# Reading a nanobody interface on a bacterial UBP-type domain

A tryptophan, flanked on its strand by a second one, marked the binding site on the target, a bacterial UBP-type domain-containing protein. Acidic loops completed much of the surface. All structures and binding effects described here were computed, and none was measured.

Target sequence: MSQSLCEHLLDVDNVVTSKTHVCEECVKTNGEWVHLRVCQTCGATLCCDDSPSQHMTKHFHATGHPVIASAEPGERWLWCNKDEIMAQY

Starting nanobody: EVQLVESGGGLVQPGGSLRLSCAASGFPDFKKLNIGWVRRAPGKGEELVARLNIFIDKTSYADSVKGRFTISADISKNTAYLQMNSLRVEDTAVYYCAKIQNPSDSGGYLIDYWGQGTLVTVSS

Structure prediction before any mutation:
């Protein structure tokens, strides 16, 4: 894993975790997801890019919120969609 | 207690074929895994040669192996495979099955779990 400077990642003090443990958009349509992510700006829990609907990426395009965290058990990483850089914590 | 156990490595002549297997156990839902094959050769570092999103059956390959290697899975056996055809001496490496994290389609990857590796030697 390479480490790079990214001000969006540096601004994350306390990682926001999922409150819902579901993809909040998929449940509206009885859709399925593979893995979950949590937006570090607003706390939305949405499905990953490996999922059919890719709701977290749609959320990024709609809001500009740059940083997500994995919401999967045992996974401790962040991703910045603006700078395309990952960090582990 | 999650495990990825590779098998099928060995010695093969250039132009030959091998099929590697990766038996997965202890994962809550095998069909939702991203599985990859990573190889390591002395002096060449690590190369992700193939990966498979099992759930949507989406594959990708390194340019070095496109057309020669095929990744697949059998969900009923919790097993992923790498079919290696038209093998070359430069394919000699230890091959690892890996559980891949994909943060974005546009980005890199992180490996959550490594198998123990299986040696593939391509030599005359």
């Amino acid at each position: 894993m390479s480490q790079s400077l990214c001000e969006h990642l540096l601004d994350v003090d306390n990682v926001v975790t999922s409150k819902t443990h579901v993809c909040e958009e998929c449940v509206k349509t009885n859709g399925e997801w593979v893995h979950l992510r949590v937006c570090q700006t607003c706390g939305a829990t949405l499905c990953c890019d490996d999922s059919p609907s890719q709701h977290m990426t749609k959320h990024f395009h709609a809001t500009g919120h740059p940083v997500i965290a994995s919401a999967e058990p045992g996974e401790r990483w962040l991703w910045c969609n603006k700078d395309e850089i990952m960090a582990q914590y | 207690e999650v495990q990825l156990v590779e098998s099928g490595g060995g010695l093969v002549q250039p132009g030959g074929s091998l099929r590697l297997s990766c038996a997965a156990s202890g994962f809550p839902d095998f069909k939702k895994l991203n599985i990859g094959w990573v190889r390591r050769a002395p002096g060449k570092g690590e190369e992700l040669v193939a990966r498979l999103n099992i759930f949507i059956d989406k594959t990708s390959y390194a340019d070095s192996v496109k057309g020669r290697f095929t990744i697949s899975a059998d969900i009923s056996k919790n097993t992923a495979y790498l079919q290696m055809n038209s093998l070359r001496v430069e394919d000699t490496a230890v091959y690892y099955c890996a559980k891949i994290q994909n943060p974005s389609d546009s980005g890199g990857y992180l490996i959550d779990y490594w198998g123990q590796g299986t040696l593939v030697t391509v030599s005359s």

Numbering ran sequentially along each chain, without an antibody scheme. Each round swapped nanobody residues in the baseline, the best design so far.

## The tryptophan strand and its surroundings

Round 1 combined K32V+Q101Y+L110F. Lys32 in CDR1 had touched target Trp33 and Val34; in CDR3, Gln101 had hydrogen-bonded to target Glu75, and Leu110 had rested on target Trp77, Met86 and Gln88. Predicted affinity fell sharply. The variant could not be placed reliably, so contacts offered no explanation.

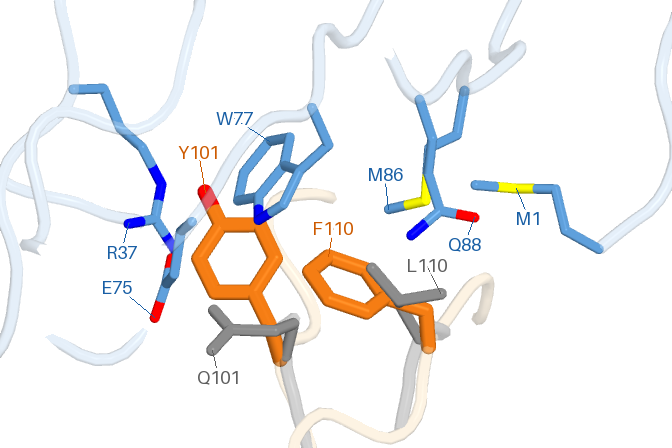
Q101Y+L110F overlaid on the earlier pose near target Glu75, Trp77 and Met86, with old side chains gray, new ones orange and target residues blue. Each close-up shows one of several predicted models, with close polar atoms joined by dashes; a bond that most other predictions lack is treated as absent in the text.

Round 2 made P103L, where proline had lain against target Trp77, Trp79 and Met86. A large rise in predicted affinity made this the baseline. Leucine kept both tryptophans, while nanobody Lys32 gained a salt bridge to target Glu32 and nanobody Gln101 a hydrogen bond to target His35. Removing the proline ring may have let the loop settle differently.

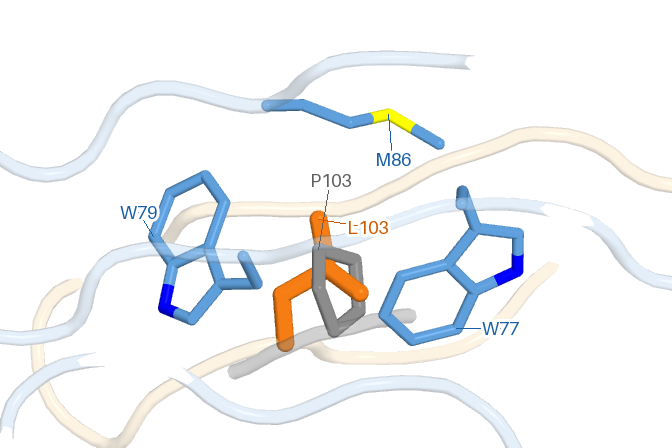
P103L beside target Trp77, Trp79 and Met86.

Round 3 tried S104T at a serine touching target Trp79. Predicted affinity fell. Threonine touched the same ring, leaving the loss unexplained.

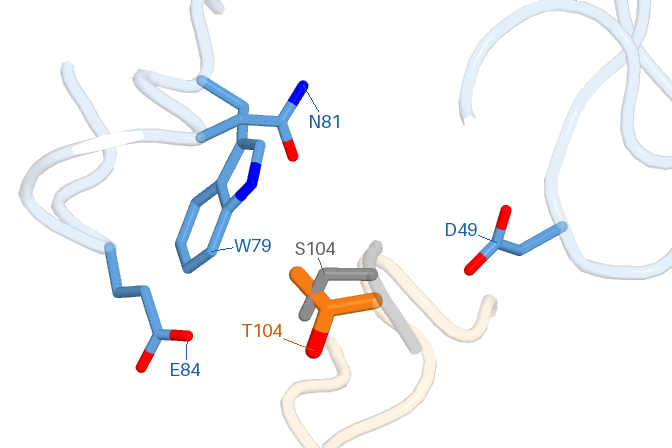
S104T among target Asp49, Trp79, Asn81 and Glu84.

Round 4 joined K32V+I100Y+S104Y. Lys32 had engaged target Glu32, Trp33 and Val34, Ile100 had grazed target Asp50, and Ser104 had met target Trp79. The result was a steep fall in predicted affinity. Tyr104 reached a broad target patch including Phe60 and His61, but Val32 only brushed the target and Tyr100 found no stable partner. Losing lysine's polar bonds may have outweighed the added packing.

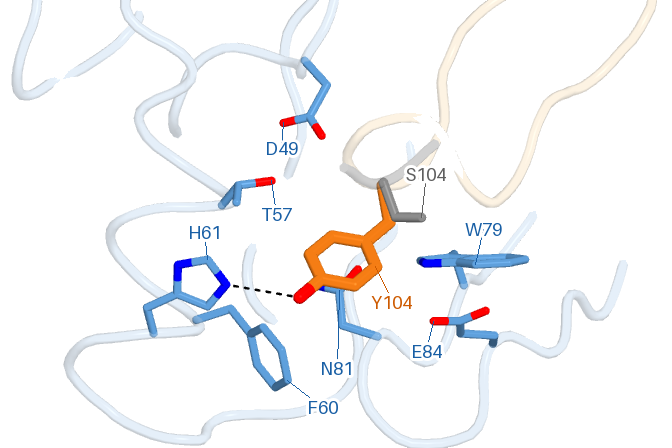
S104Y near target Thr57, Phe60, His61 and Trp79.

Round 5 tested K32V+I100R+Q101H, replacing the same lysine and isoleucine along with a glutamine hydrogen-bonded to target His35, Arg37 and Glu75. Predicted affinity fell far below the baseline, and no dependable pose emerged. K32V had now featured in three large losses, though never alone.

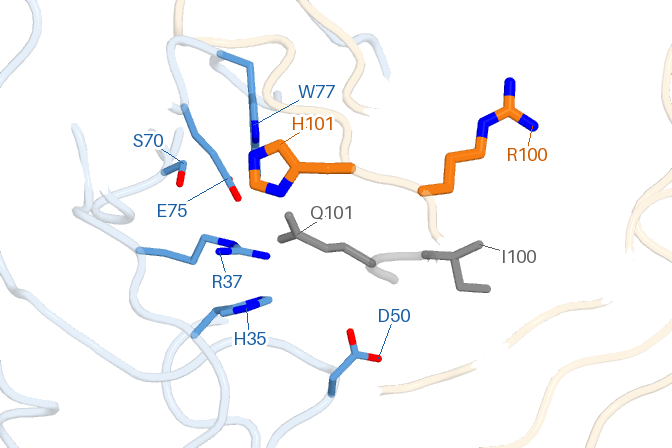
Q101H+I100R overlaid on the earlier pose near target His35, Arg37, Asp50 and Glu75.

## The loops around target Glu32 and Pro52

Round 6 introduced I56W in CDR2, where isoleucine had leaned on target Pro52. Predicted affinity fell heavily. Tryptophan kept that contact and bonded to the target's Asp50 backbone, but nanobody Lys32 lost its polar bonds and nanobody Gln101 its bond to target His35. Despite gains elsewhere, the bulky ring probably shifted the nanobody unfavorably.

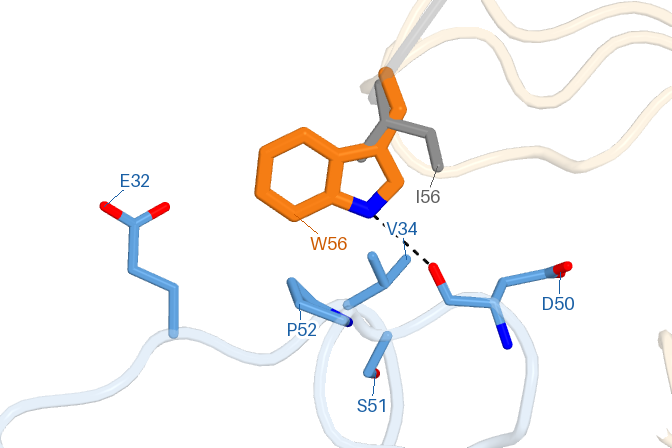
I56W near target Asp50 and Pro52, with the old nanobody overlaid on the new pose.

Round 7 made K32Y. Lysine had formed a salt bridge with target Glu32, bonded to the backbone of target Trp33 and touched target Val34. The swap lowered predicted affinity. Tyrosine retained the packing and hydrogen-bonded to the glutamate, suggesting that the missing charge or backbone bond mattered.

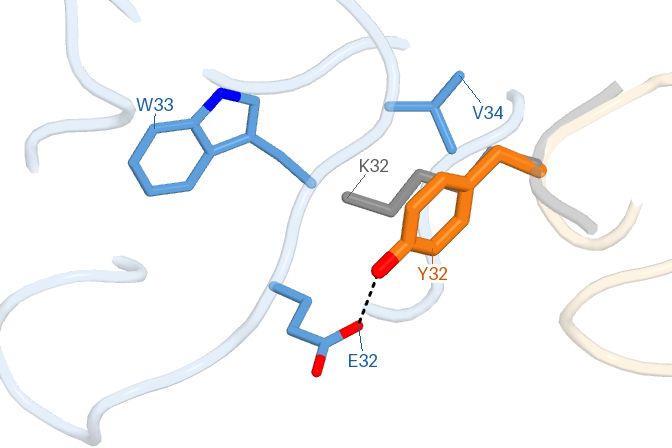
K32Y beside target Glu32, Trp33 and Val34.

Round 8 paired F55Y+L103I. Phe55 had covered target Glu32 and Pro52, and Leu103 target Trp77 and Trp79. Predicted affinity fell, although Tyr55 hydrogen-bonded to target Glu32 and Ile103 added target Met86. These contacts did not account for the decline.

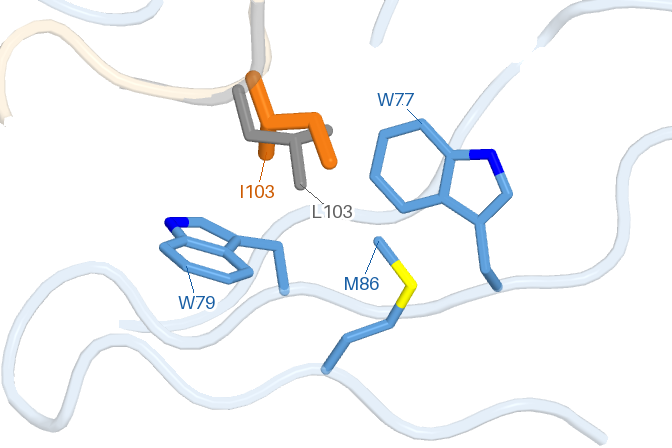
L103I against target Trp77, Trp79 and Met86.

## The helix beside target Asp49

Round 9 brought D105E+G108A. Asp105 had contacted target Thr57 and His61 and, through its backbone, target Asp49; Gly108 had skimmed target Trp79. Predicted affinity rose, and both swaps entered the baseline. Glu105 kept the helix contacts without the backbone bond, while Ala108 settled against the tryptophan. Either glutamate's reach or alanine's methyl group could have helped.

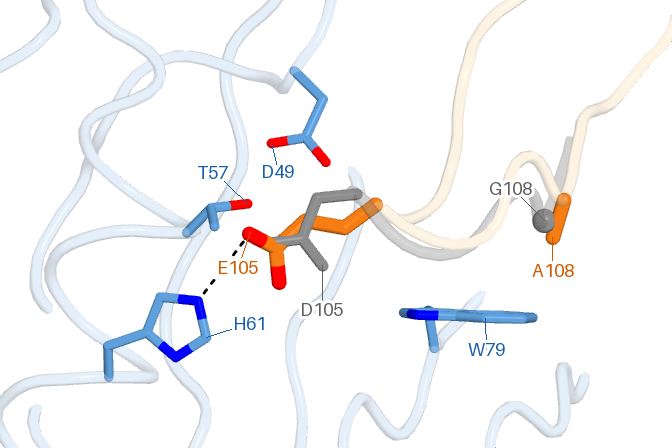
D105E+G108A with target Asp49, Thr57, His61 and Trp79.

Round 10 applied F55S+E105D. Phe55 had spanned target Glu32, Val34 and Pro52, while Glu105 had met target Thr57 and His61. A large fall in predicted affinity followed. Ser55 scarcely reached the target, and Asp105 left the helix to sit near the like charge of target Asp49. Lost aromatic packing and repulsion were both plausible costs.

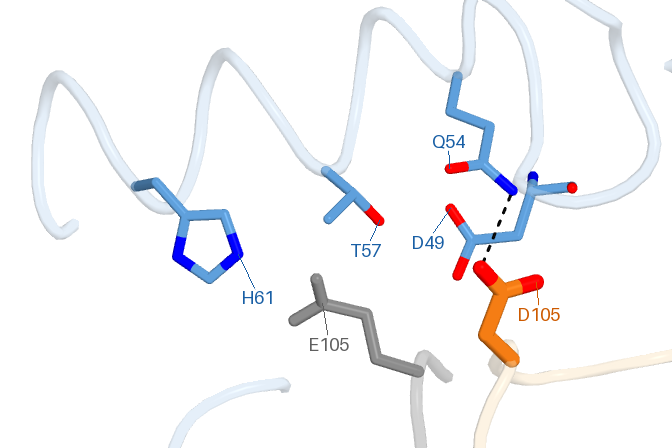
E105D near target Asp49, Gln54, Thr57 and His61.

Round 11 used I56L+E105D, altering the contacts with target Pro52 and the helix. Predicted affinity fell. Leu56 still touched the proline; Asp105 bonded to target His61 and Asp49 but lost target Thr57. This was consistent with a preference for the longer acid, without isolating it.

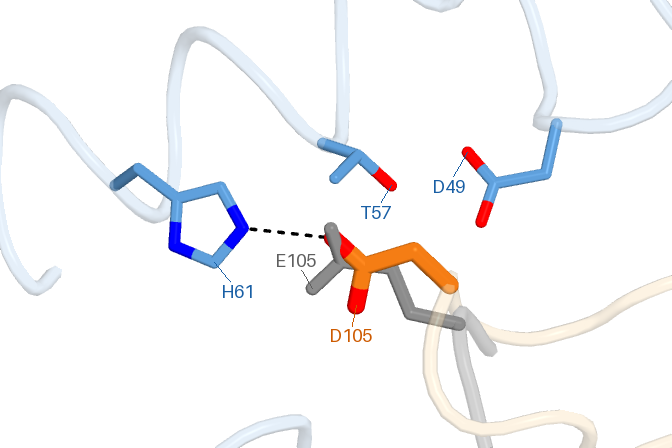
E105D beside target Asp49, Thr57 and His61.

## The polar network around target Asp50

Round 12 combined I100G+N102T+D112E. Ile100 had brushed target Asp50, Asn102 had packed against and hydrogen-bonded to it, and Asp112 had sat near target Glu75. Predicted affinity rose, so all three were carried forward. Thr102 preserved the hydrogen bonds and packed against target Asp49, to which nanobody Glu105 gained a backbone bond. Gly100 had no lasting contact, and Glu112 still faced a like charge. A better-seated loop was one possible reason.

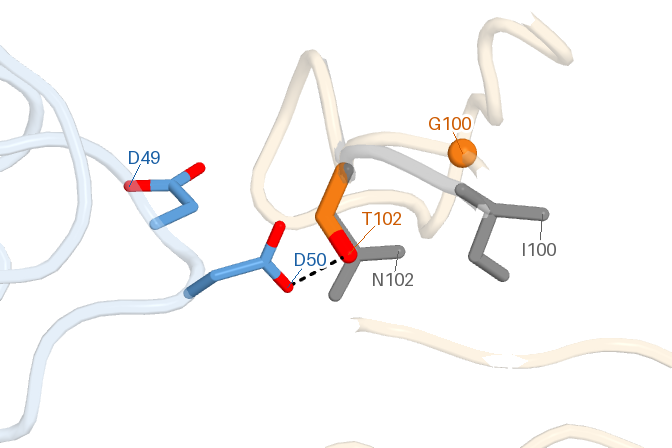
N102T+I100G beside target Asp49 and Asp50.

Round 13 tried N34D+I56V, where Asn34 had hydrogen-bonded to target Asp50 and Ile56 had touched target Pro52. The pair lowered predicted affinity. Valine kept its contact, but Asp34 set acid against acid, a likely penalty even though nanobody Arg51 gained a salt bridge to target Asp50.

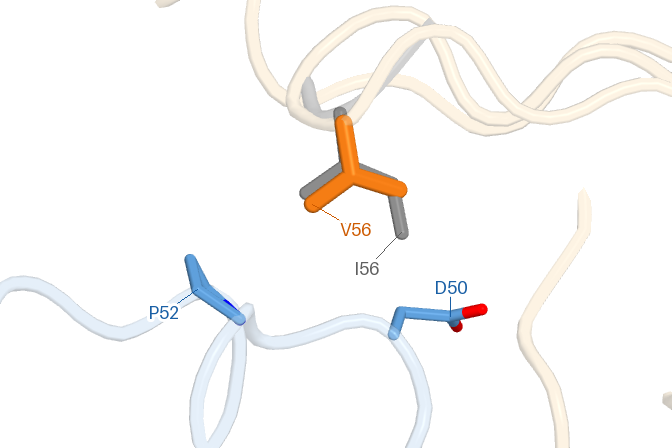
I56V near target Asp50 and Pro52.

Round 14 made Q101H+S104D. Gln101 had bonded to target His35, Arg37 and Glu75, and Ser104 had rested on target Trp79. Predicted affinity fell steeply. Of those bonds, histidine kept only the one to glutamate. Asp104 brought negative charge near target Glu84, which lost its bond to nanobody Ser106. Either disruption could have contributed.

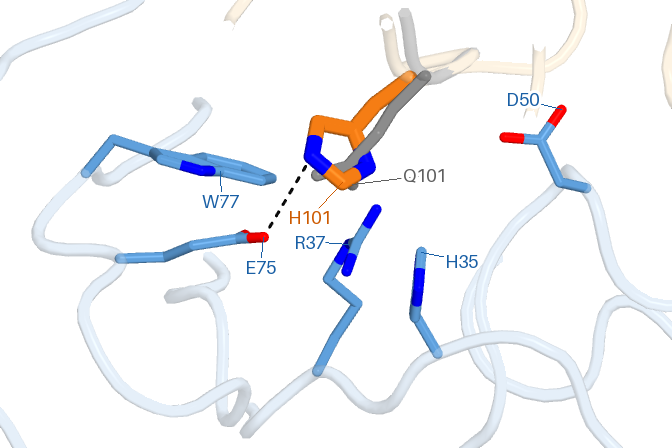
Q101H among target His35, Arg37 and Glu75.

Round 15 tested N53P+T102K+L103I. Asn53 had bonded to the backbone of target Asp50, Thr102 had engaged target Asp49 and Asp50, and Leu103 the tryptophan pair. Predicted affinity fell. Pro53 and Ile103 added packing, but proline could not donate a hydrogen bond, and Lys102 bonded only through its backbone, forming no salt bridge. The lost side-chain bonds may have been the cost.

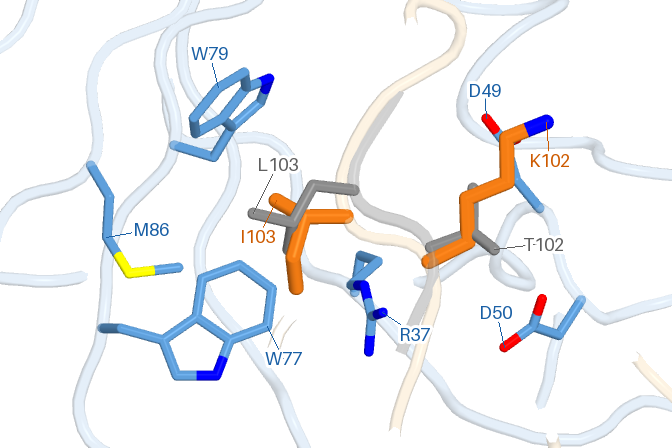
L103I+T102K near target Arg37, Asp49, Asp50, Trp77 and Trp79.

## The packing surfaces at target Pro52, Trp77 and Trp79

Round 16 placed I56T at the contact with target Pro52. Predicted affinity held about level, and the baseline kept isoleucine. Threonine made the same contact, suggesting that a small branched side chain sufficed.

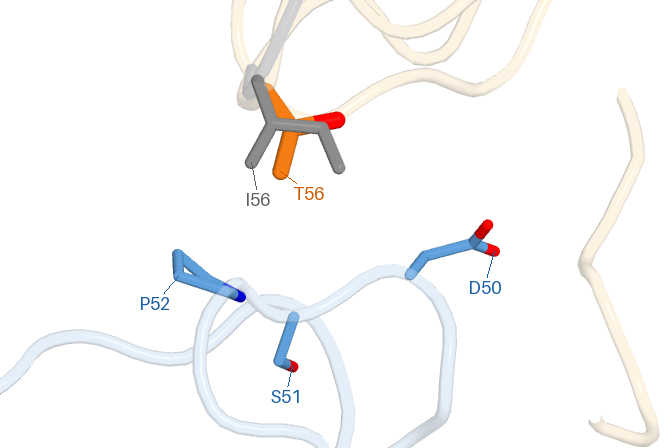
I56T beside target Asp50, Ser51 and Pro52.

Round 17 introduced L103Y, where leucine had lain on target Trp77 and Trp79. Little changed in predicted affinity, so leucine stayed. Tyrosine added target Met86, but nanobody Gln101, Ser106 and Ala108 lost contacts, perhaps cancelling the benefit.

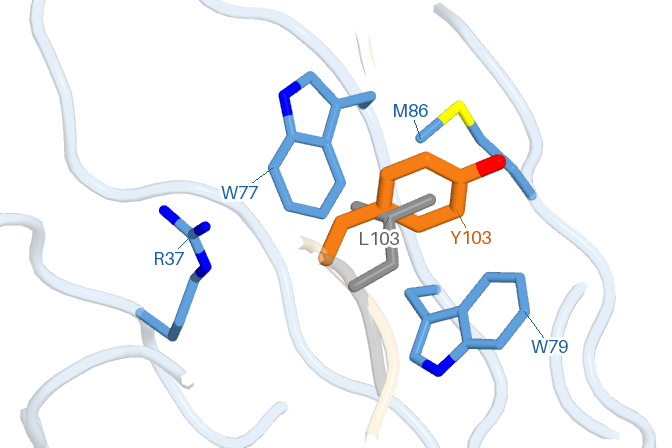
L103Y with target Arg37, Trp77, Trp79 and Met86.

Round 18 made L103N at the same tryptophan contact. Predicted affinity fell sharply. Asparagine still touched both rings, but nanobody Thr102, Ala108 and Leu110 lost packing. A polar amide, costly to strip of water, probably suited this aromatic surface poorly.

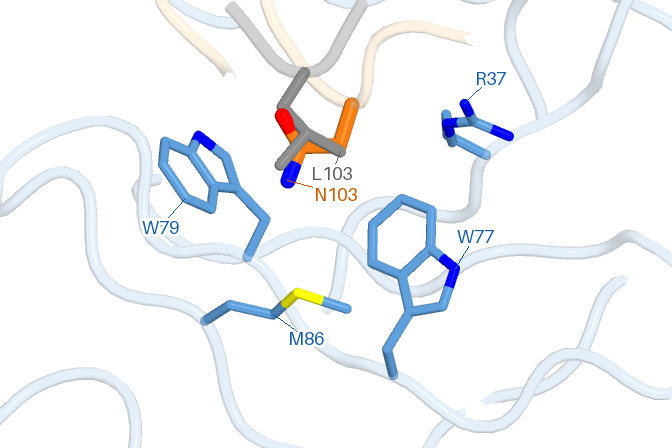
L103N with target Arg37, Trp77, Trp79 and Met86.

## The whole interface

The best design was the baseline from round 12, carrying I100G+N102T+P103L+D105E+G108A+D112E. Its predicted affinity stood far above the start's, and its interface was modelled with confidence.

Final nanobody: EVQLVESGGGLVQPGGSLRLSCAASGFPDFKKLNIGWVRRAPGKGEELVARLNIFIDKTSYADSVKGRFTISADISKNTAYLQMNSLRVEDTAVYYCAKGQTLSESGAYLIEYWGQGTLVTVSS

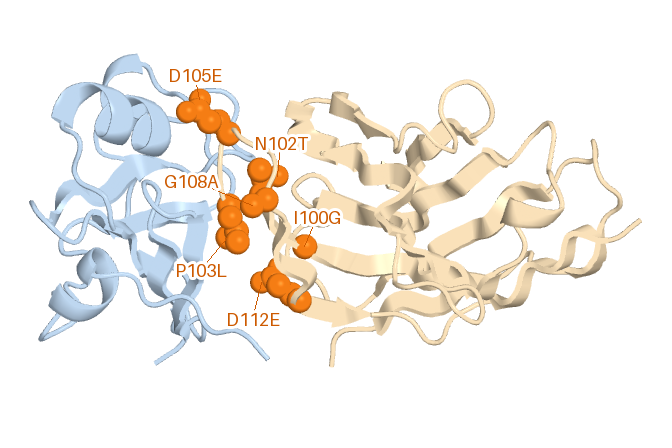
The final complex, with the target pale blue, the nanobody pale orange and side chains that differ from the start as orange spheres.

The predictions favored hydrophobic cover for target Trp77 and Trp79: leucine or tyrosine at nanobody position 103, accompanied in the best design by Ala108 and Leu110, with a small serine at 104. Along the target's loops, they favored nanobody Lys32 for its polar bonds, Phe55 for aromatic packing, and a compact isoleucine or threonine at 56.

The preferred polar contacts paired neutral nanobody Asn34, Asn53 and Thr102 with target Asp50, nanobody Gln101 with target His35, Arg37 and Glu75, and nanobody Glu105 with target His61, although these preferences rested on combined swaps. On the nanobody, the predictions argued against tryptophan at 56, a small amide at 103 and, less certainly, acids at 34 or 104, where they faced the target's own negative charges.